# An antibody Fv against a PemK/MazF toxin

This site on a bacterial type II toxin-antitoxin system PemK/MazF family toxin poses a problem of mixed chemistry. Its strands and loops set arginines, threonines and exposed backbone beside small nonpolar patches, so a binder must cover the greasy surface while supplying partners for the polar groups it buries.

Target sequence: MKRGEVRWHTFKPPDKQRPVVILTRDSVIDYMDRITIAPITTTIRDIPTEVYLTPAHGVPRVSVVSLDNITTIQKHLIGRLITVLPPEKIDEIENAICFALGIDR

Starting Fv: VH: EVQLVQSGAEVKKPGESLKISCKGSGYNFALHKIGWVRQMPGKGLEWMGDIDLYLSELYYSEKFKVQVTISADKSISTAYLQWSSLKASDTAMYYCARWLEFDEDSTDYWGQGTLVTVSS VL: DIVMTQTPLSLSVTPGQPASISCRSSQSLVLSNGITLLHWYLQKPGQSPQLLIYEISNRAEGVPDRFSGSGSGTDFTLKISRVEAEDVGVYYCMQSGRGIKTFGQGTKVEIK

This is the structural model for those sequences.
Amino acid sequence: MKRGEVRWHTFKPPDKQRPVVILTRDSVIDYMDRITIAPITTTIRDIPTEVYLTPAHGVPRVSVVSLDNITTIQKHLIGRLITVLPPEKIDEIENAICFALGIDR
Amino acid sequence: EVQLVQSGAEVKKPGESLKISCKGSGYNFALHKIGWVRQMPGKGLEWMGDIDLYLSELYYSEKFKVQVTISADKSISTAYLQWSSLKASDTAMYYCARWLEFDEDSTDYWGQGTLVTVSS
Amino acid sequence: DIVMTQTPLSLSVTPGQPASISCRSSQSLVLSNGITLLHWYLQKPGQSPQLLIYEISNRAEGVPDRFSGSGSGTDFTLKISRVEAEDVGVYYCMQSGRGIKTFGQGTKVEIK
């Protein structure tokens, strides 16, 4: 599990799932019981806290990473890998996080 | 497999309250969105609003946001559309829908509709 | 406040002939990343609506390939290459951008 991976968030196997992006930095993931994530949704508001994903990024349809909805979940609820986001998307996500939290750079 | 089952038809008088329901099955209800759509007799479809049960977000059409309340009870996989005081102009068919989402299904799902008749 | 306008409002088609429905928005549906969330629905007589086309041109699950969608900006078209008896009903375009959904007024398709 690494930062920038898109994975399924499951309640319990074999339950239904929602996709999330892993935000916790790589260096601490192995030591954490809870992981910071952002959800992915097809409800698109087209605002600066949303980062677009398309099938070119390895997702099944156009969707957004919602940085308004950053949360932590238990690591054992994070399921199989869907895709790995490219560095430019990780940069977009970082910028959207700063916007959502009011962090001026 | 995915099913949305709505409560039965309602005949009401102006000024009465009403709460109609949409029960989801065949999927994890708490992880999806449910929308409400109105269709007045002989008219087209009008989006009323959505509830996102995973993100706990509510979206209302500007037209409907002061007229109805959208809610849900995750423990019984049921979404609700509610009026505090019905008007004759609320006479319509009301659909619930689970919109196309990230998952592998390339479609949405609709309830059978609830006919609400408001007359004196 | 986006208004979706369909033309024609009613269409009578001989079986086997093509049909075309236009949908126009009062403002551009192009979102900041160049994406457009324009969809088409069919409501057959006495039935709930069903999704036909999502995101301009993608057919929903189980939709025959005689249905196709196209367009950009403010102008969108649904085409049926050969109309069949089962295609009777009311067709709606719908946009879902910016956190709200807006349907067109509908186009009734009948067999002549």
């Amino acid at each position: 599990m690494k930062r920038g991976e898109v994975r399924w968030h499951t309640f319990k196997p074999p339950d239904k799932q929602r996709p999330v992006v892993i935000l916790t930095r790589d260096s601490v993931i192995d030591y954490m019981d809870r992981i910071t994530i952002a959800p992915i949704t097809t409800t698109i508001r087209d605002i600066p806290t949303e980062v677009y994903l398309t099938p070119a990024h390895g997702v099944p349809r156009v969707s957004v990473v919602s940085l308004d909805n950053i949360t932590t979940i238990q690591k054992h609820l994070i399921g199989r890998l869907i895709t790995v986001l490219p560095p430019e998307k990780i940069d977009e996500i970082e910028n959207a996080i700063c916007f959502a939290l009011g962090i001026d750079r | 497999e995915v099913q949305l089952v709505q409560s039965g038809a309602e005949v009401k008088k102006p000024g009465e309250s009403l709460k109609i329901s949409c029960k989801g099955s065949g999927y994890n209800f708490a992880l999806h969105k449910i929308g409400w759509v109105r269709q007045m007799p002989g008219k087209g479809l009008e989006w009323m609003g959505d509830i996102d049960l995973y993100l706990s977000e509510l979206y209302y059409s500007e037209k409907f946001k002061v007229q109805v309340t959208i809610s849900a009870d995750k423990s019984i996989s049921t979404a609700y559309l509610q009026w505090s005081s019905l008007k004759a102009s609320d006479t319509a068919m009301y659909y619930c829908a689970r919109w196309l989402e990230f998952d592998e299904d390339s479609t949405d799902y609709w309830g059978q509709g609830t006919l609400v008749t408001v007359s004196s | 406040d986006i208004v979706m306008t369909q033309t024609p409002l009613s269409l009578s088609v001989t079986p086997g002939q093509p049909a075309s429905i236009s949908c126009r928005s009062s403002q551009s549906l192009v979102l900041s990343n160049g994406i457009t969330l324009l969809h088409w629905y069919l409501q057959k007589p006495g039935q709930s609506p069903q999704l036909l086309i999502y995101e301009i041109s993608n057919r929903a699950e189980g939709v025959p390939d005689r249905f196709s969608g196209s367009g950009s900006g403010t102008d969108f078209t649904l085409k049926i290459s050969r109309v069949e008896a089962e295609d009777v009903g009311v067709y709606y375009c719908m946009q879902s951008g910016r956190g709200i959904k807006t349907f067109g007024q509908g186009t009734k398709v009948e067999i002549k």

All structures and binding outcomes here are computed, not measured. Numbering runs sequentially along each chain. Binder residues are marked heavy or light, and unmarked residues belong to the target. Each mutant is built on the template, the best design so far.

## CDR-L3 and the central interface

The first mutant changes light glycine 97 to methionine and light glycine 99 to tyrosine; binding drops, per model. Light Tyr99 keeps the backbone hydrogen bond with Ile44 and lies against Arg45, but heavy Tyr59 loses its own contact with that arginine. Light Met97 finds no stable partner where glycine grazed Ile44. Neither change is kept.

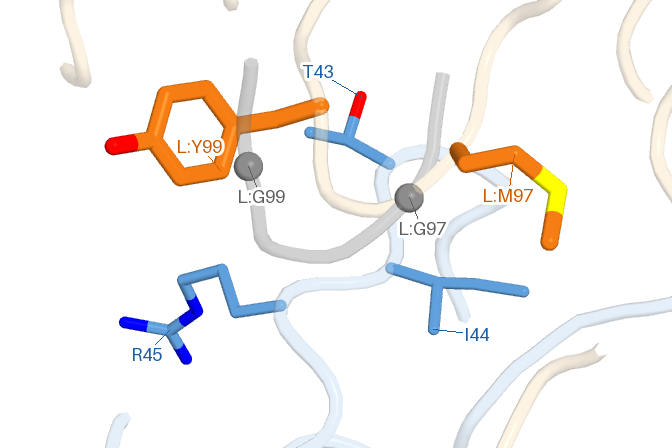
Light glycine 99 to tyrosine and glycine 97 to methionine, with old side chains gray, new ones orange, and target Thr43, Ile44 and Arg45 blue. The close-ups each come from a single predicted structure, whose polar contacts are dashed; some don't hold up in repeat predictions, and the text doesn't count them.

Changing heavy leucine 55 to phenylalanine and light asparagine 33 to glutamate seems to do nothing to predicted binding. The ring adds Thr41 to leucine's contacts with Pro39 and Asn69. Light Glu33 leaves Tyr52 for a salt bridge with Lys89, possibly offset by repulsion from nearby Glu92. The template stays.

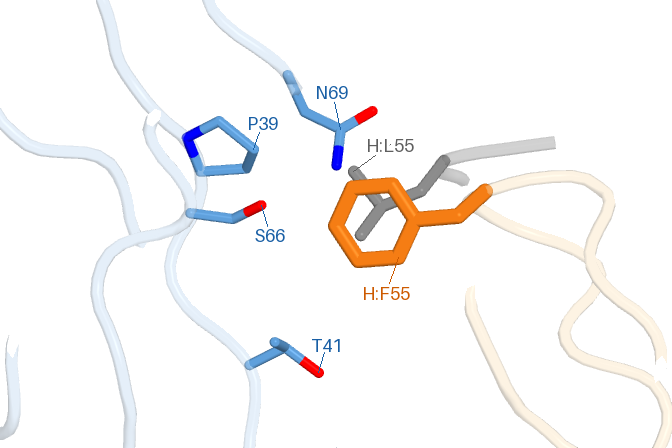
Heavy leucine 55 to phenylalanine, beside target Pro39, Thr41 and Asn69.

Put simply, heavy glutamate 57 to arginine with heavy phenylalanine 102 to aspartate makes the modelled binder stick less tightly. Heavy Arg57 pairs with Asp68 but approaches the like charge of Arg45. Heavy Asp102 hydrogen-bonds to Ser63 and the Arg61 backbone, giving up the ring's contacts with Trp8, Val59 and Pro60. Burying a charge there may cost more than those bonds repay, and the pair is dropped.

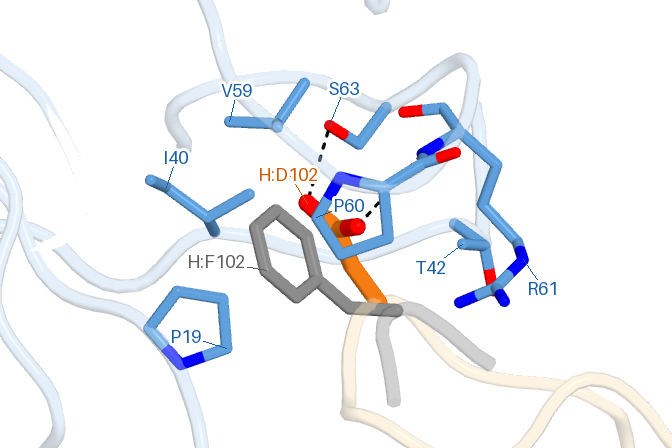
Heavy phenylalanine 102 to aspartate, among target Pro19, Ile40, Arg61 and Ser63.

Heavy aspartate 52 to serine and heavy serine 106 to glycine, when placed in the template, shift predicted binding sharply for the worse and are discarded. In the template, heavy Asp52 only brushes Arg18 and Thr41, and heavy Ser106 only brushes Arg61. The mutant cannot be placed reliably on the target, so contacts do not explain the large loss.

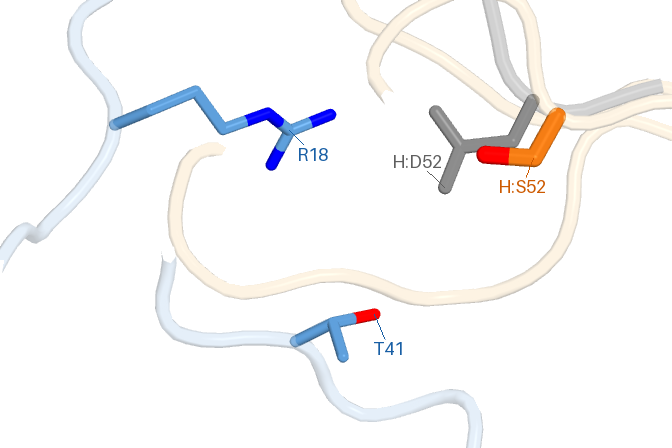
Heavy aspartate 52 to serine, with target Arg18 and Thr41.

## CDR-L1, CDR-H2 and their neighbors

Against the target, the mutant with light asparagine 33 to valine and light glycine 97 to lysine is predicted to perform worse than the template, which stays. Light Val33 still rests on Tyr52. Light Lys97 makes no lasting contact, and nearby light Gly99 loses its backbone bond to Ile44. As with methionine, a side chain at light 97 may disturb the loop.

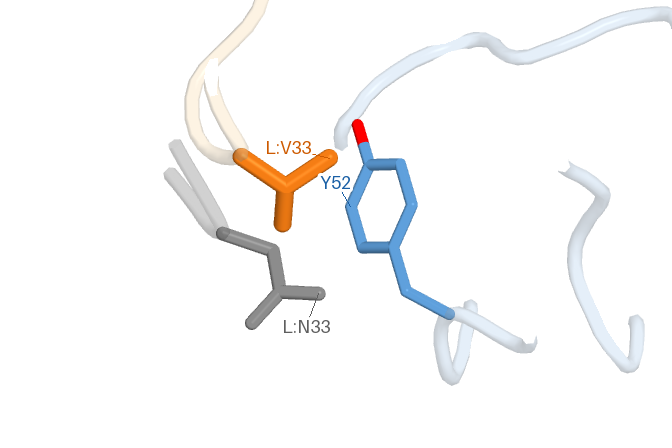
Light asparagine 33 to valine, next to target Tyr52.

Checked in silico, heavy tyrosine 54 to aspartate with light serine 32 to isoleucine looks like a wash and is not kept. Heavy Asp54 gives up His9 for a salt bridge with Arg18, while heavy Leu31 loses its backbone bond to that arginine. Light Ile32 keeps the backbone bond to Asp46 but replaces serine's side-chain bond with packing. These trades may roughly cancel.

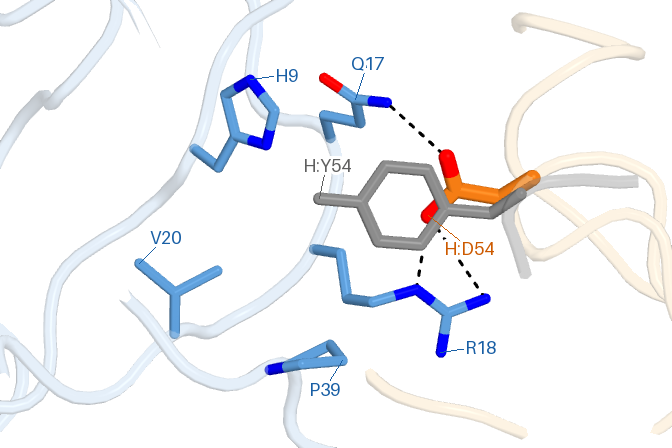
Heavy tyrosine 54 to aspartate, near target His9 and Arg18.

The next mutant takes light asparagine 33 to tyrosine and light isoleucine 35 to leucine; modelled binding falls. Both positions still touch Tyr52, and light Leu35 keeps Val62 while adding Thr54, so the local contacts offer little explanation. Farther away, heavy Asp103 loses its backbone bond to Arg61, which may contribute. The template is unchanged.

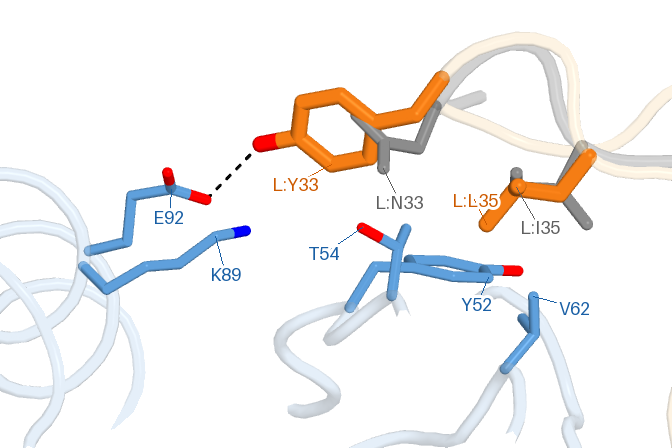
Light isoleucine 35 to leucine and asparagine 33 to tyrosine, around target Tyr52, Thr54 and Val62.

Changing both heavy tyrosine 54 and heavy phenylalanine 102 to leucine seems to hurt in the prediction. Heavy Leu54 retains Arg18 but loses both the packing and the hydrogen bond with His9. Heavy Leu102 holds Pro19 and Ile40, yet exchanges Trp8, Val59 and Pro60 for more polar neighbors, plausibly a poorer match for a hydrocarbon. Both aromatics stay in the template.

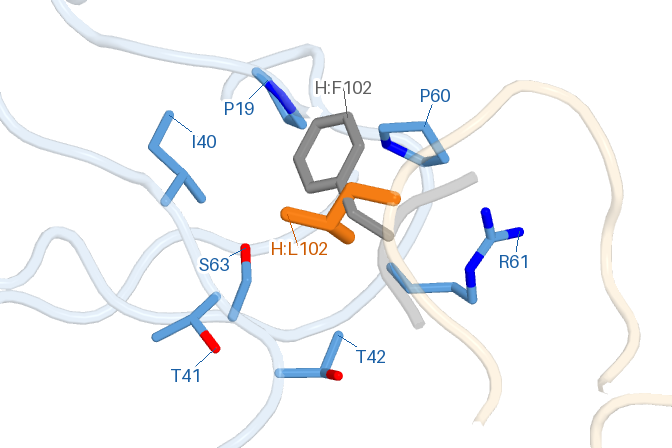
Heavy phenylalanine 102 to leucine, among target Pro19, Ile40, Thr42 and Ser63.

In short, heavy aspartate 52 to isoleucine with heavy glutamate 57 to leucine is expected to loosen the binder's hold. Heavy Ile52 gains packing against Thr43, but heavy Leu57 cannot replace glutamate's hydrogen bond to Asn69. Removing two acids may also suit this arginine-rich surface poorly. Neither change carries forward.

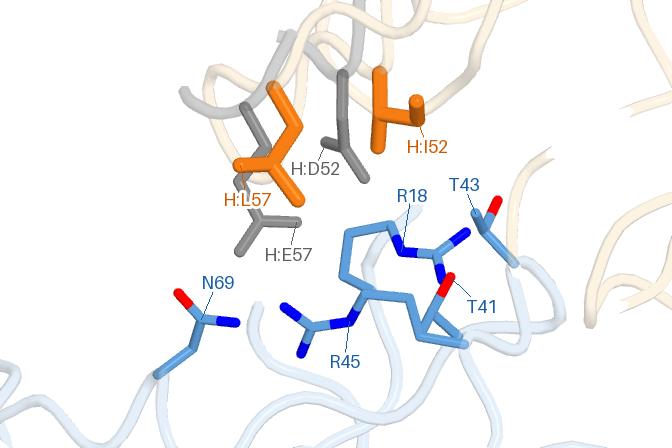
Heavy aspartate 52 to isoleucine and glutamate 57 to leucine, facing target Arg18, Thr43, Arg45 and Asn69.

## CDR-H1 and the surrounding loops

Heavy histidine 32 to tyrosine and light asparagine 33 to lysine, when placed in the template, shift predicted binding favorably. Light Lys33 keeps the Tyr52 contact and forms a salt bridge with Glu92, a combination that glutamate, valine and tyrosine do not offer. Heavy Tyr32 skims Lys16, Gln17 and Arg18, where histidine had no regular partner. Either change could be responsible, and both enter the template.

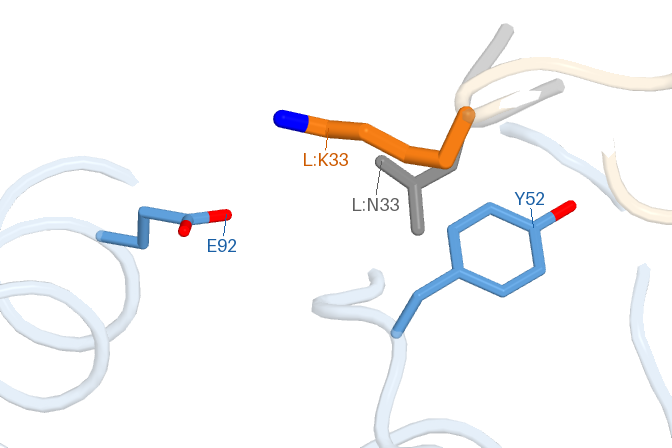
Light asparagine 33 to lysine, with target Tyr52 and Glu92.

Against the target, the mutant with heavy tyrosine 27 to arginine and heavy phenylalanine 29 to isoleucine is computed to outperform the template. Neither old ring engaged the target consistently, and the replacements only graze Asp15, with heavy Ile29 also near Gln17. However, heavy Tyr32 now settles against Phe11 and Arg18, and heavy Tyr54 reaches Phe11, although heavy Leu31 loses its backbone bond to Arg18. The gain may come from reseating the loop. This mutant becomes the template.

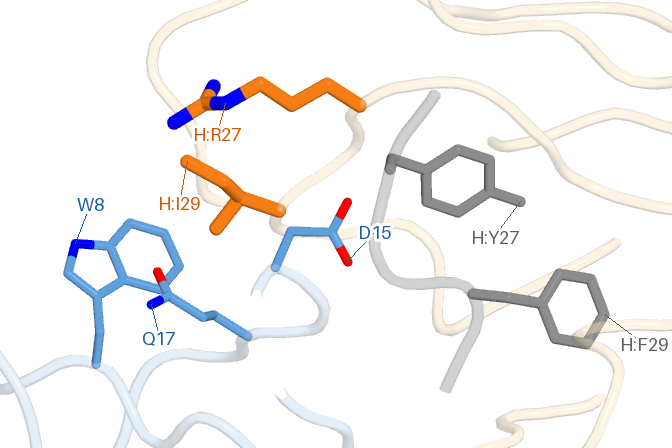
Heavy phenylalanine 29 to isoleucine and tyrosine 27 to arginine near target Trp8, Asp15 and Gln17, with the old binder overlaid on the new pose.

Changing heavy leucine 55 to phenylalanine and light glycine 99 to alanine seems to make no difference in the model. The ring keeps Pro39 and Asn69 and adds Arg18, while heavy Tyr32 slips off Phe11. Light Ala99 preserves the Ile44 bond, which needs only backbone atoms. The template stands.

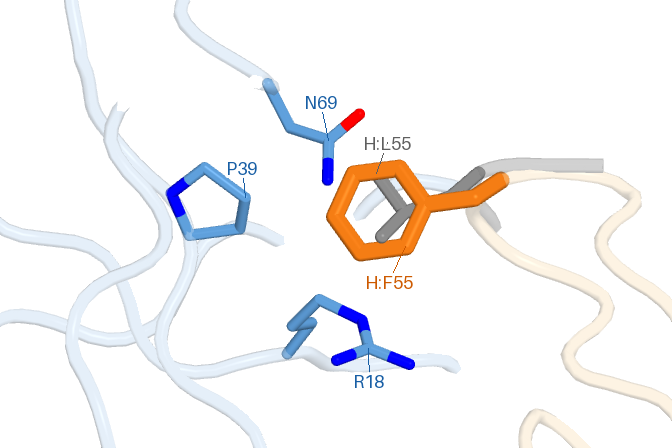
Heavy leucine 55 to phenylalanine, beside target Arg18, Pro39 and Asn69.

Put simply, heavy leucine 55 to arginine with light glycine 97 to alanine weakens the predicted grip. Heavy Arg55 adds hydrogen bonds to Thr41 and Asn69 but brings positive charge close to Arg45. Light Ala97 brushes Ile44 much as glycine does. Repulsion or a loop that prefers glycine could explain the result, and both changes are left behind.

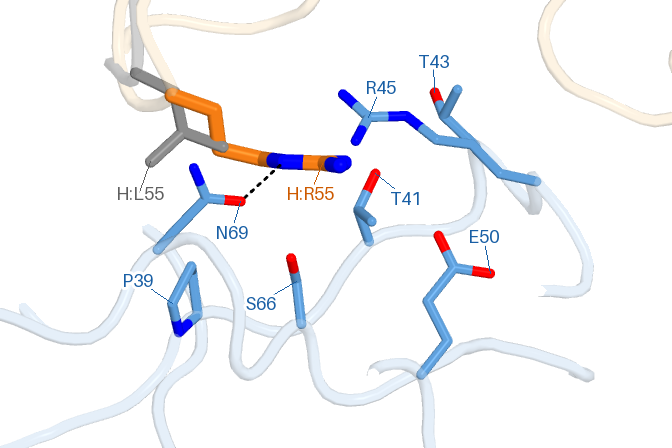
Heavy leucine 55 to arginine, among target Pro39, Thr41, Arg45 and Asn69.

## The Thr41 to Thr43 stretch and its flanks

Another mutant takes heavy lysine 33 to asparagine and heavy tyrosine 54 to glutamate; binding holds steady, per model. The shorter heavy Asn33 still bonds to Thr42 and Thr43 but lets go of Thr41. Heavy Glu54 keeps Phe11 while losing His9 and Arg18. Either those contacts are dispensable or the changes offset each other. Neither is adopted here.

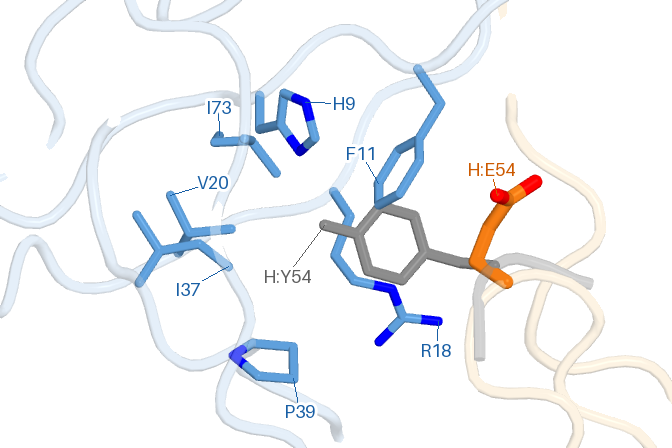
Heavy tyrosine 54 to glutamate, near target His9, Phe11 and Arg18.

Changing heavy lysine 33 to asparagine and heavy phenylalanine 102 to methionine seems to help predicted binding. Heavy Met102 loses Trp8 and Ile82 but keeps Pro19, Ile40, Val59 and Pro60, and adds Thr42 and Ser63. Its flexible chain thus holds the Val59 and Pro60 contacts that aspartate and leucine give up. Heavy Asn33 bonds only to Thr43, though shedding a positive charge may suit the basic surface. Heavy Ala30 and heavy Leu31 also gain contact with Lys16. Both changes join the template.

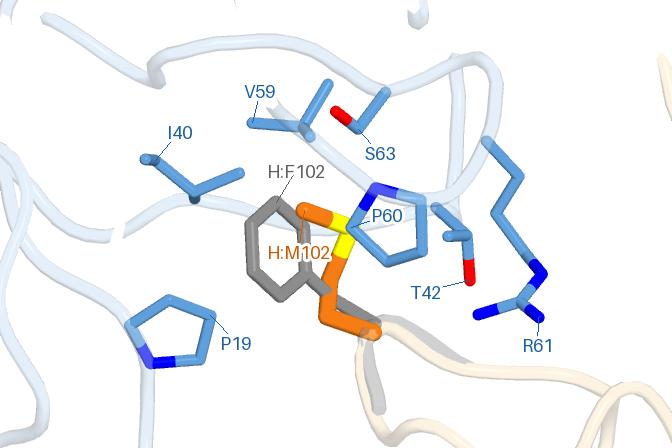
Heavy phenylalanine 102 to methionine, among target Pro19, Ile40, Val59 and Pro60.

Heavy tyrosine 32 to histidine and heavy leucine 55 to phenylalanine, when placed in the template, shift computed binding unfavorably. The restored histidine loses tyrosine's contact with Pro19, and heavy Leu31 comes away from Phe11. Heavy Phe55 touches the same residues as leucine and appears in two earlier neutral mutants, so the reversion is the likelier cause. The template keeps its residues.

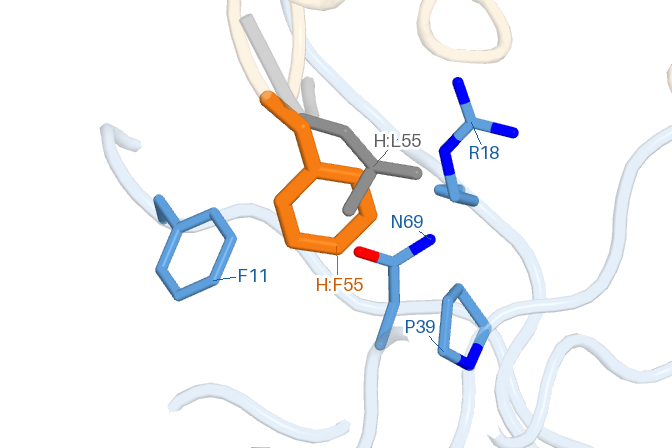
Heavy leucine 55 to phenylalanine, with target Phe11, Arg18, Pro39 and Asn69.

Against the target, the mutant with heavy arginine 27 to histidine and light leucine 31 to proline is predicted to fall short of the template and is set aside. Heavy His27 loses arginine's packing against Pro14, and light Pro31 only skims Asp46, where leucine rested. The salt bridge from heavy Asp52 to Arg18 also goes. Shorter reach or proline's rigid backbone may be at fault.

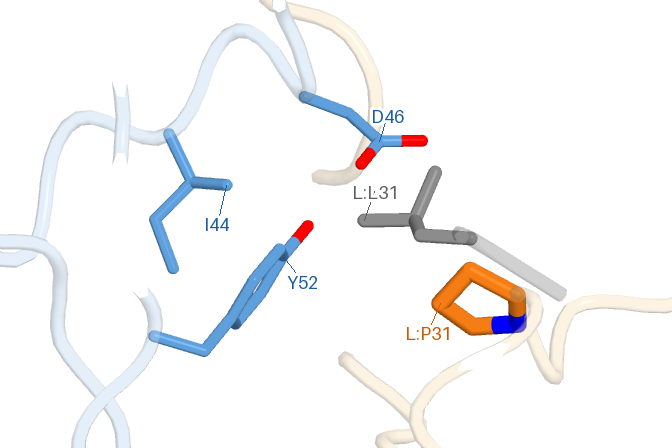
Light leucine 31 to proline, near target Ile44, Asp46 and Tyr52.

Checked in silico, heavy asparagine 33 to lysine with heavy leucine 55 to phenylalanine looks like a downgrade. Lysine regains hydrogen bonds to Thr41 and Thr42, yet its loop loses packing against Phe11, Lys16 and Gln17. Heavy Phe55 again matches leucine's contacts. This hints that, in this template, asparagine lets the loop sit better despite making fewer bonds. The template stays.

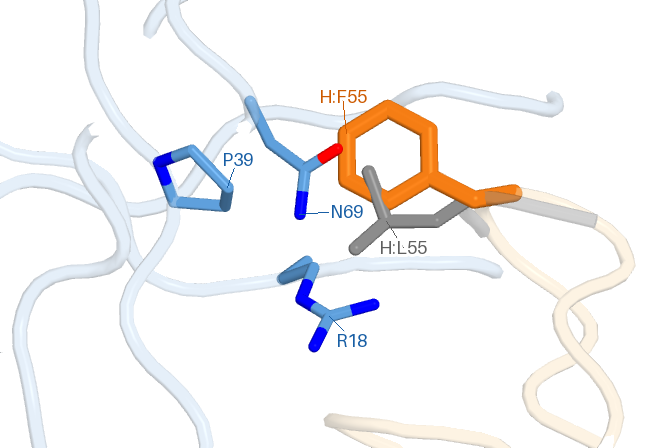
Heavy leucine 55 to phenylalanine, alongside target Arg18, Pro39 and Asn69.

## The whole interface

The best design carries heavy Arg27, Ile29, Tyr32, Asn33 and Met102, together with light Lys33. It is predicted to bind far better than the starting Fv, with a confidently modelled interface.

Final Fv: VH: EVQLVQSGAEVKKPGESLKISCKGSGRNIALYNIGWVRQMPGKGLEWMGDIDLYLSELYYSEKFKVQVTISADKSISTAYLQWSSLKASDTAMYYCARWLEMDEDSTDYWGQGTLVTVSS VL: DIVMTQTPLSLSVTPGQPASISCRSSQSLVLSKGITLLHWYLQKPGQSPQLLIYEISNRAEGVPDRFSGSGSGTDFTLKISRVEAEDVGVYYCMQSGRGIKTFGQGTKVEIK

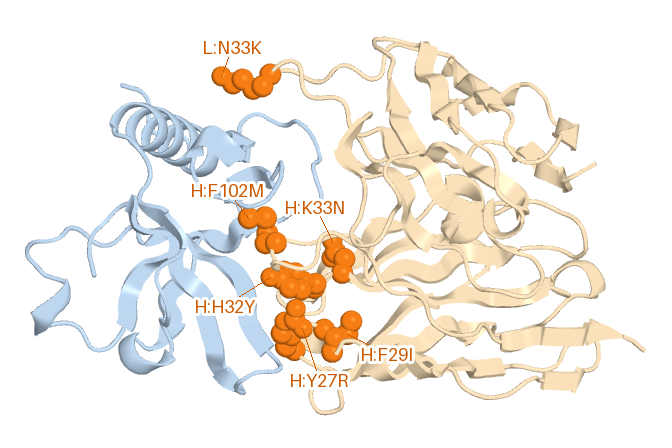
The final complex, with the target pale blue, the binder pale orange and side chains that differ from the start as orange spheres.

Every mutant pairs two changes, so preferences at single positions are inferences. At the center, the predictions favor a long nonpolar side chain at heavy 102, methionine in the best design, spanning Pro19, Ile40, Val59 and Pro60. Heavy 100, 101 and 103 secure that loop through hydrogen bonds to Thr42 or Arg61.

On one flank, they favor a CDR-H1 lying along Pro14 to Pro19, with arginine at heavy 27, isoleucine at heavy 29, tyrosine at heavy 32 and a short neutral amide at heavy 33. Heavy 52 and 57 are best left acidic, facing Arg18 and Asn69. On the other flank, lysine at light 33 serves both Tyr52 and Glu92, while the backbone of light 98 and 99 pairs with Ile44.

Phenylalanine at heavy 55, acids at heavy 54 and alanine at light 99 appear tolerated, without evident gain. The predictions argue against replacing light Gly97, putting aspartate or leucine at heavy 102, introducing proline at light 31, or bringing an arginine near Arg45, even when it offers extra hydrogen bonds.